The target was MlaB, an intermembrane phospholipid transport system binding protein from Gammaproteobacteria.

Target sequence: MSESLSWMQTGDTLALSGELDQVVLLPLWEMREEAVKGITCIDLSRVSRVDTGGLALLLHLIDLAKKQGNNVTLQGVNDKVYTLAKLYNLPADVLPR

Starting minibinder sequence: SLEYPERLEARGFNALEEGRSEYKRTGDKEAVYRALEIAEEVLEELERRSRDHADMFKAAFAILKPFIEKMIQ

Every structure and binding outcome described here came from computation, not experiment.

The first step changed binder Asp52 to Asn and Phe67 to Trp, both on helix 3, and the predicted interaction was essentially unaffected. Asp52 had placed a negative charge near target Glu30, whereas Asn formed a hydrogen bond to it. Trp67 kept the packing against target Leu90 and Pro91 and also reached Leu59. The added contacts brought no clear benefit, and the starting design remained the incumbent, the best so far.

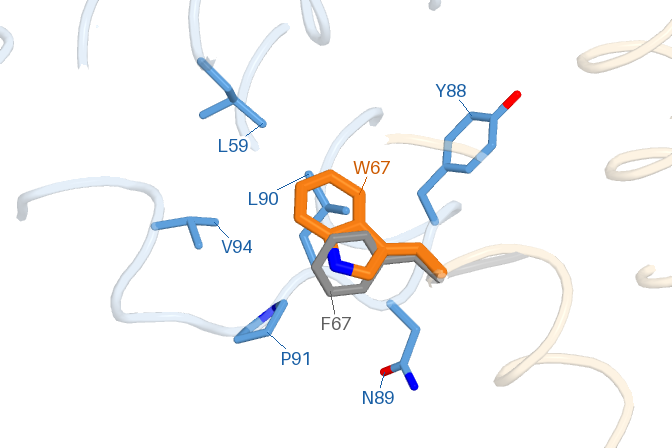
Binder Phe67 to Trp, with the old side chain gray, the new one orange and target residues, including Leu59, Leu90 and Pro91, blue. The close-ups each come from a single predicted structure, whose polar contacts are dashed; only those that persist from model to model count as bonds in the text.

The binder with Ala10 to Asn, on helix 1, was expected to bind about as avidly as the incumbent. Alanine had only grazed target Gln22, while asparagine packed against it and made a hydrogen bond. That bond may merely have replaced bonds to water. The substitution was not kept.

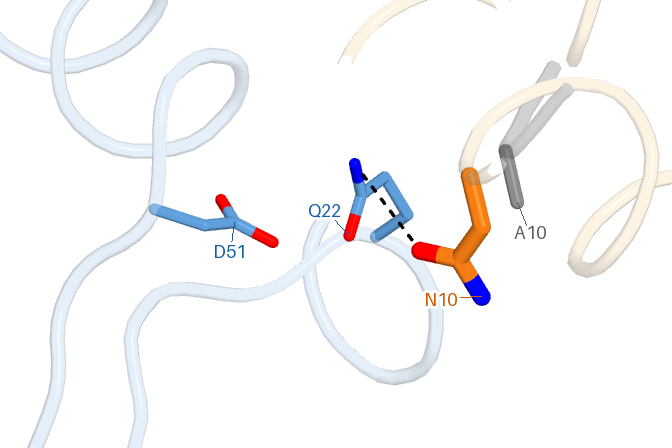
Binder Ala10 to Asn beside target Gln22 and Asp51.

When introduced into helix 3, Ala60 to Leu greatly improved predicted binding. Alanine had scarcely reached target Ala56, but leucine packed against both Ala56 and Leu57 on a target helix. Elsewhere, binder Glu6 gained contact with target Val23, and binder Asp52 with target Leu26. The larger side chain probably filled a gap and buried hydrophobic surface. This design became the incumbent.

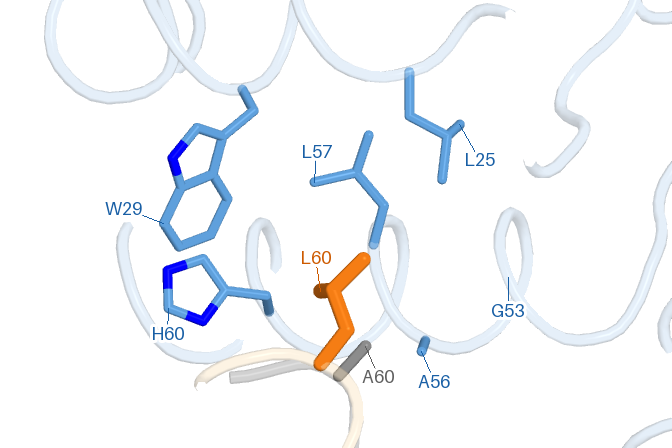
Binder Ala60 to Leu among target Leu25, Trp29, Ala56 and Leu57.

With the binder carrying Met56 to Tyr and Phe67 to Met, both on helix 3, its computed affinity fell sharply. Met56 had lain against target Leu25, Leu26 and Trp29, and tyrosine lost Leu25. Met67 kept target Leu90 but exchanged Pro91 for Leu59 and Tyr88. The contacts recently gained by binder Glu6 and Asp52 also disappeared. A rigid ring may have fitted position 56 poorly, but the step did not separate the substitutions. Both were dropped.

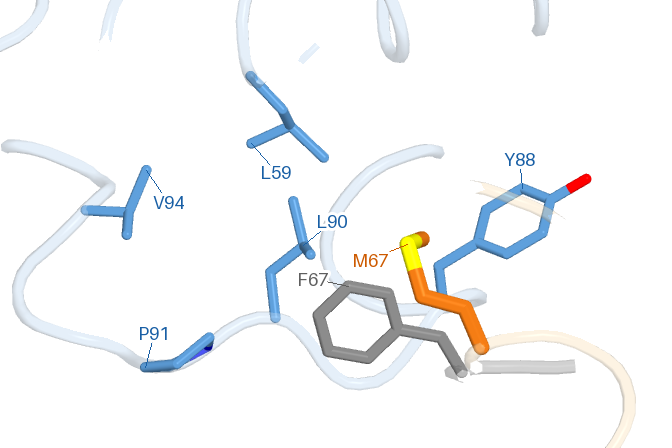
Binder Phe67 to Met near target Leu59, Tyr88, Leu90 and Pro91.

Against the target, Leu60 to Phe made for a worse binder in the predictions. The ring kept target Ala56 and Leu57 and added Leu25 and Trp29. On helix 1, however, binder Asn14 lost its hydrogen bond to target Gln22, and binder Glu17 and Arg20 lost contacts with target Tyr88. Extra bulk on one helix may have unseated the other, so local gains need not add up to a better interface. Leu60 stayed.

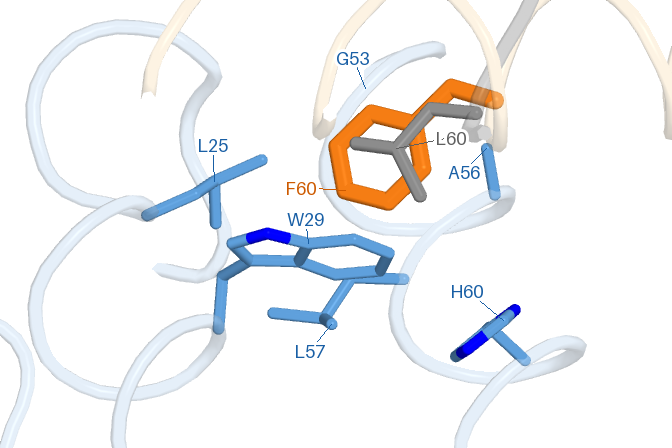
Binder Leu60 to Phe among target Leu25, Trp29, Ala56 and Leu57.

In the variant combining Asn14 to Leu on helix 1 with Asp52 to Phe on helix 3, the modelled interaction was strongly disfavoured. Leucine could not reproduce the hydrogen bond to target Gln22 and hardly met that residue. Phe52 kept contact with target Leu26 and removed the like-charge pairing, but laid a nonpolar ring against charged target Glu30. Either mismatch could have been costly, and the incumbent stood.

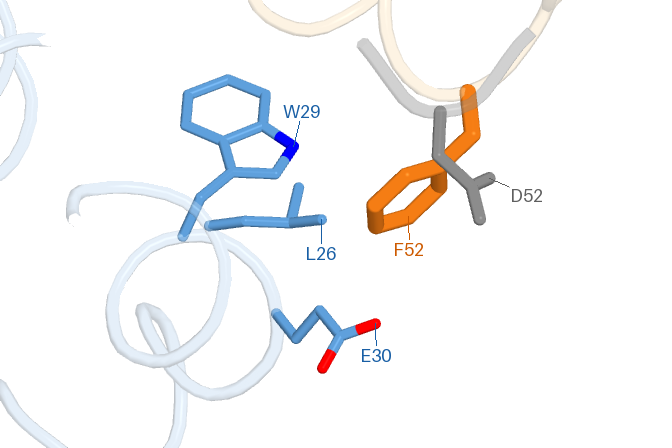
Binder Asp52 to Phe beside target Leu26, Trp29 and Glu30.

The binder with Asp52 to Arg alone was predicted to bind more avidly than the incumbent. Arginine preserved the packing against target Leu26 and formed a salt bridge with target Glu30. Turning repulsion into attraction was the likely reason, consistent with the lack of gain in the paired steps that put uncharged Asn or Phe here. Arg52 joined Leu60 in the new incumbent.

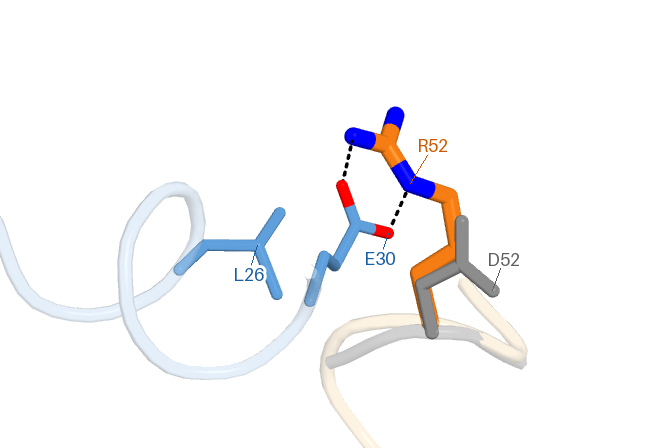
Binder Asp52 to Arg beside target Leu26 and Glu30.

When introduced together, Lys24 to Met on helix 1 and Phe67 to Tyr on helix 3 had no appreciable effect on predicted binding. In this incumbent, Lys24 only brushed target Leu87, and Phe67 lay just within reach of target Tyr88. Met24 found no consistent partner, while Tyr67 packed against target Leu90. Both original side chains apparently had little to lose, and neither substitution was retained.

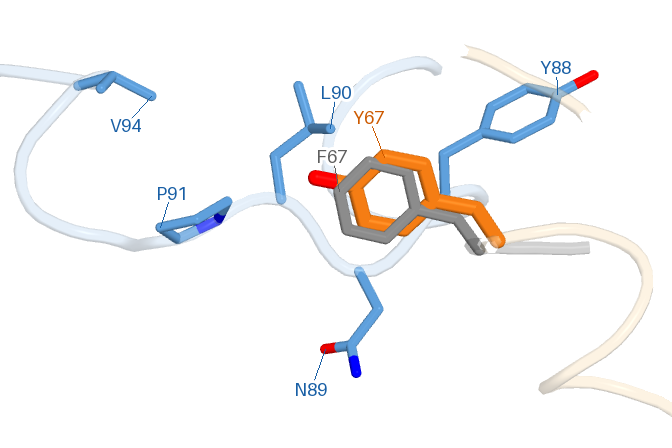
Binder Phe67 to Tyr near target Tyr88, Asn89, Leu90 and Pro91.

When the binder carried Met56 to Ile and Phe67 to Val, its predicted affinity fell steeply. Ile56 met the same target residues as methionine, namely Leu25, Leu26 and Trp29, and Val67 settled against target Tyr88, so the contacts did not explain the loss. Both new side chains branch close to the backbone, which generally suits helices less well, but that was only a possible cause. The pair was discarded.

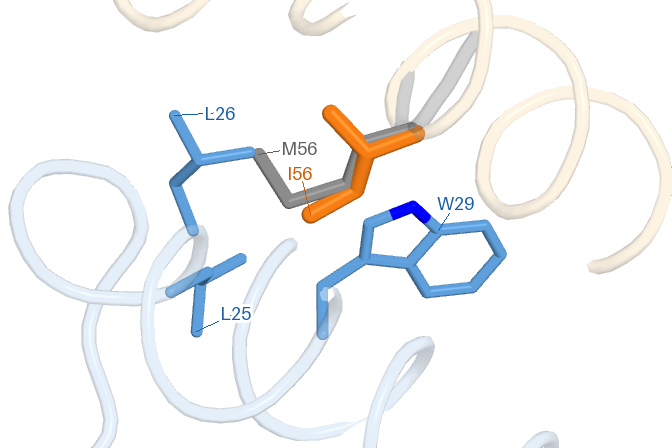
Binder Met56 to Ile beside target Leu25, Leu26 and Trp29.

Arg20 to Tyr on helix 1, together with Leu60 to Met, made for a worse binder as modelled. Tyr20 packed against target Leu87 and Tyr88, as arginine had. Leu60 by now touched target Trp29 as well as Ala56 and Leu57, and methionine traded Trp29 for Leu25. Some contacts formed elsewhere, but the hydrogen bonds from binder Asn14 to target Gln22 and from binder Glu17 to target Tyr88 were lost. The resemblance to the Phe60 step suggested, without proving, that position 60 was responsible. The incumbent was unchanged.

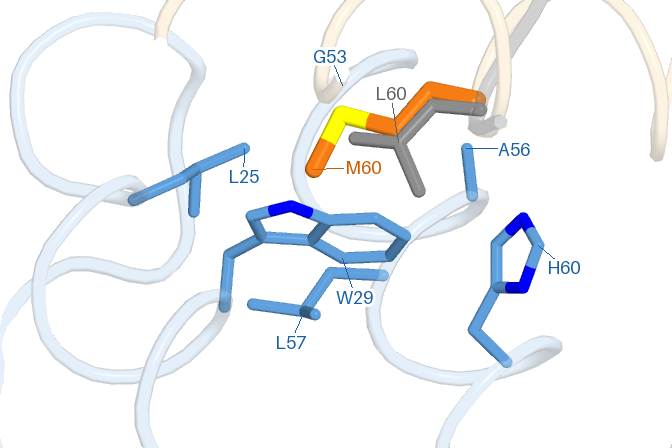
Binder Leu60 to Met among target Leu25, Trp29, Ala56 and Leu57.

In the variant with Arg20 to Val and Phe67 to Pro, the predicted interaction was favoured. The smaller Val20 still packed against target Leu87 and Tyr88, and Pro67 rested on target Leu90. Binder Lys24 gained hydrogen bonds to target Asn89 and the backbone of target Lys86 and Leu87, although binder Glu17 lost a hydrogen bond to target Tyr88 and binder Leu64 lost contact with target Thr52.

Reduced bulk may have let the binder settle closer to this stretch of the target, despite proline's tendency to disrupt helices. Neither substitution could be credited alone, and both entered the new incumbent.

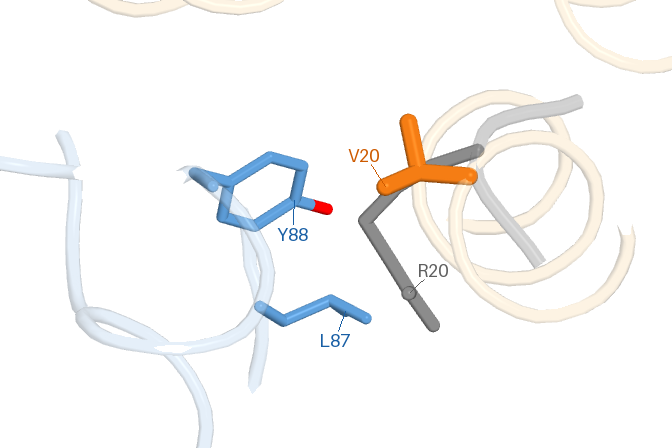
Binder Arg20 to Val beside target Leu87 and Tyr88.

The binder with Leu64 to Phe, on helix 3, was expected to bind less avidly than the incumbent. Leucine had packed against target Ala56 and Tyr88, and phenylalanine kept both while adding target Thr52, Leu55 and Leu90. The contacts alone gave no reason for the decline, though the ring may have crowded a site that leucine already filled. Leu64 was retained.

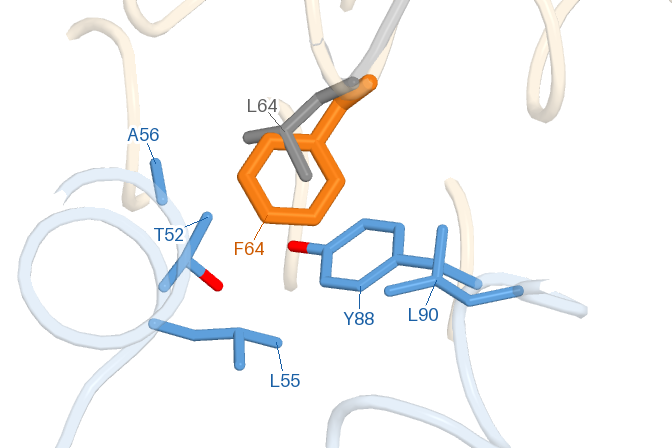
Binder Leu64 to Phe among target Thr52, Leu55, Ala56, Tyr88 and Leu90.

When introduced into the incumbent, Asn14 to Thr had little effect on computed binding. Threonine, which carries a hydroxyl in place of an amide, still formed a hydrogen bond with target Gln22. The two small polar side chains appeared to do the same job, and Asn14 stayed.

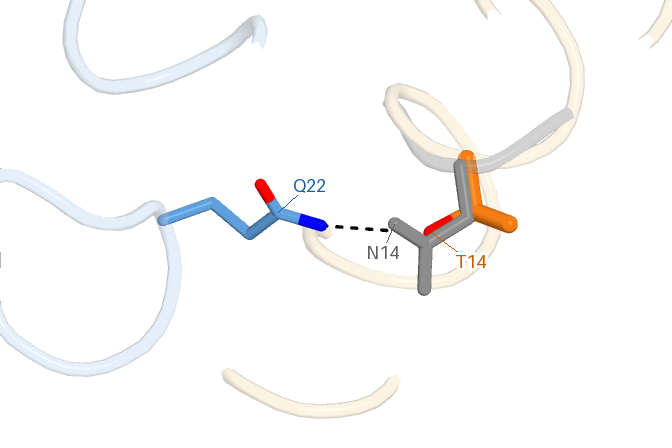
Binder Asn14 to Thr beside target Gln22.

With the binder carrying Asn14 to Asp, its predicted affinity held about steady. The hydrogen bond to target Gln22 again survived, as a glutamine amide can donate to a carboxylate. The bond seemed to matter more than which side chain supplied it. This substitution was not carried forward.

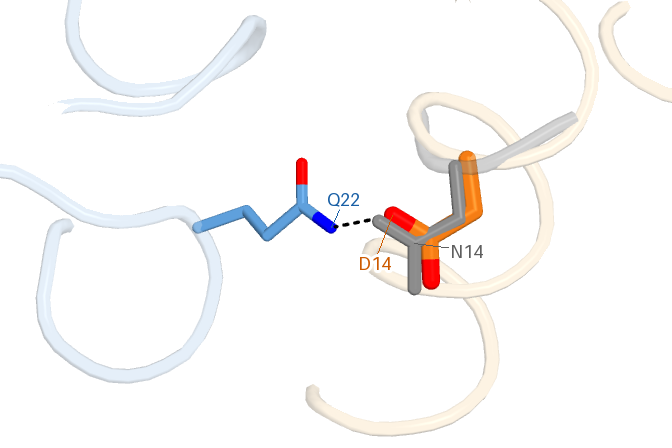
Binder Asn14 to Asp beside target Gln22.

Against the target, Met71 to Tyr on helix 3 made for an essentially unchanged binder in the predictions. Methionine had packed against target Tyr88 and Asn89. Tyrosine kept the Asn89 packing and hydrogen-bonded to the backbone of target Leu87 and Asn89, while binder Lys24 lost its bonds to those same residues. The gains and losses probably cancelled, and Met71 remained.

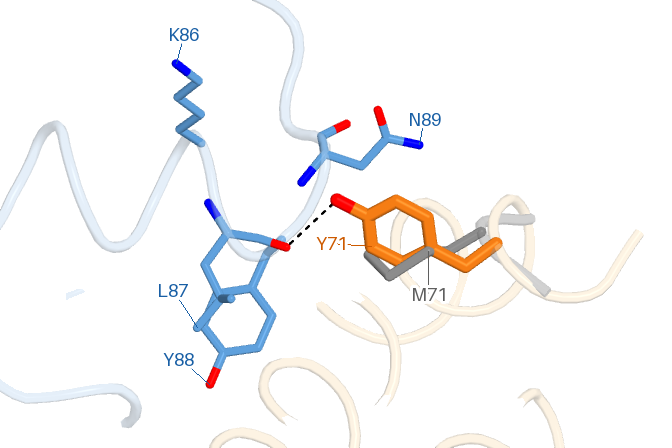
Binder Met71 to Tyr near target Lys86, Leu87, Tyr88 and Asn89.

In the variant with His53 to Arg, on helix 3, the modelled interaction was largely unaffected. Histidine had packed against target Leu26, whereas arginine only skimmed it, and binder Arg52 lost its Leu26 packing too. These contacts were perhaps dispensable because binder Met56 still covered that leucine. The incumbent stood.

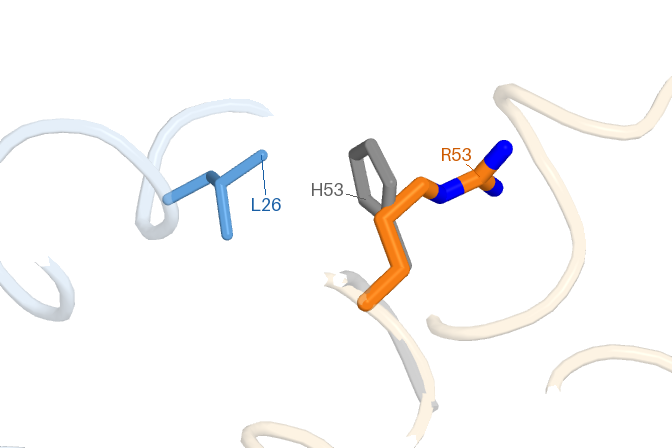
Binder His53 to Arg beside target Leu26.

The binder with Leu16 to Asp, on helix 1, was predicted to bind less avidly than the incumbent. Leucine had made only glancing contact with target Tyr88, while aspartate packed against it and formed a hydrogen bond, so the contacts did not account for the result. Partly burying a charge, or weakening the binder's own helix, may have cost more than the bond returned. The substitution was dropped.

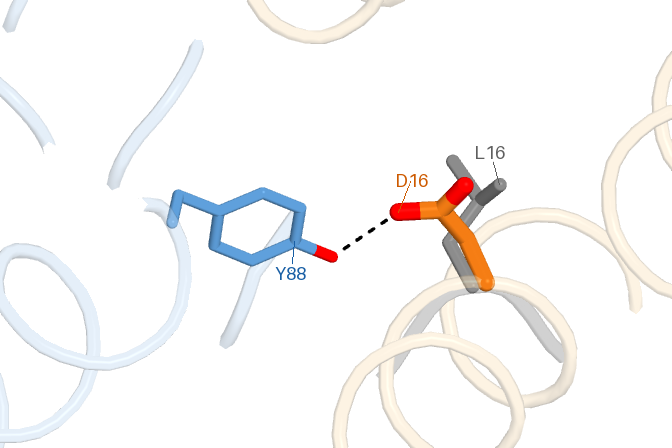
Binder Leu16 to Asp beside target Tyr88.

The best design overall carried Arg20 to Val, Asp52 to Arg, Ala60 to Leu and Phe67 to Pro. Its predicted binding was far better than that of the starting design, and its interface was modelled with confidence.

Final sequence: SLEYPERLEARGFNALEEGVSEYKRTGDKEAVYRALEIAEEVLEELERRSRRHADMFKALFAILKPPIEKMIQ

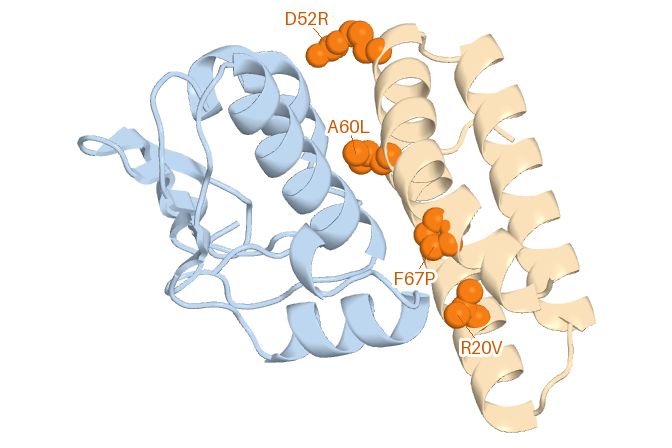
The whole final complex, with the target pale blue, the binder pale orange and the side chains that differ from the start shown as orange spheres.

Against MlaB, the predictions favoured a hydrophobic face of carefully matched size on binder helix 3. Met56, Ala59, Leu60, Ile63 and Leu64 covered a target surface that included Leu25, Leu26, Trp29, Ala56, Leu57 and Leu59. Leucine at binder position 60 gave the largest gain, with alanine apparently too small, and leucine was preferred to phenylalanine at both 60 and 64. Methionine was the safest choice at 56, although its replacements were tested only in pairs. Beside this patch, binder position 52 did best with a positive charge facing target Glu30.

On helix 1, binder Phe13 packed against target Gln22, Thr52 and Gly53, and binder Glu17 hydrogen-bonded to target Thr52. The predictions favoured keeping a small polar partner for target Gln22 at binder position 14, where Asn, Thr and Asp served about equally. They also favoured the compact pair Val20 and Pro67, with binder Lys24 bonding to target Lys86, Leu87 and Asn89. They argued against aspartate at binder position 16, against making positions 14 and 52 nonpolar together, and against adding bulk or hydrogen bonds simply to make more contacts.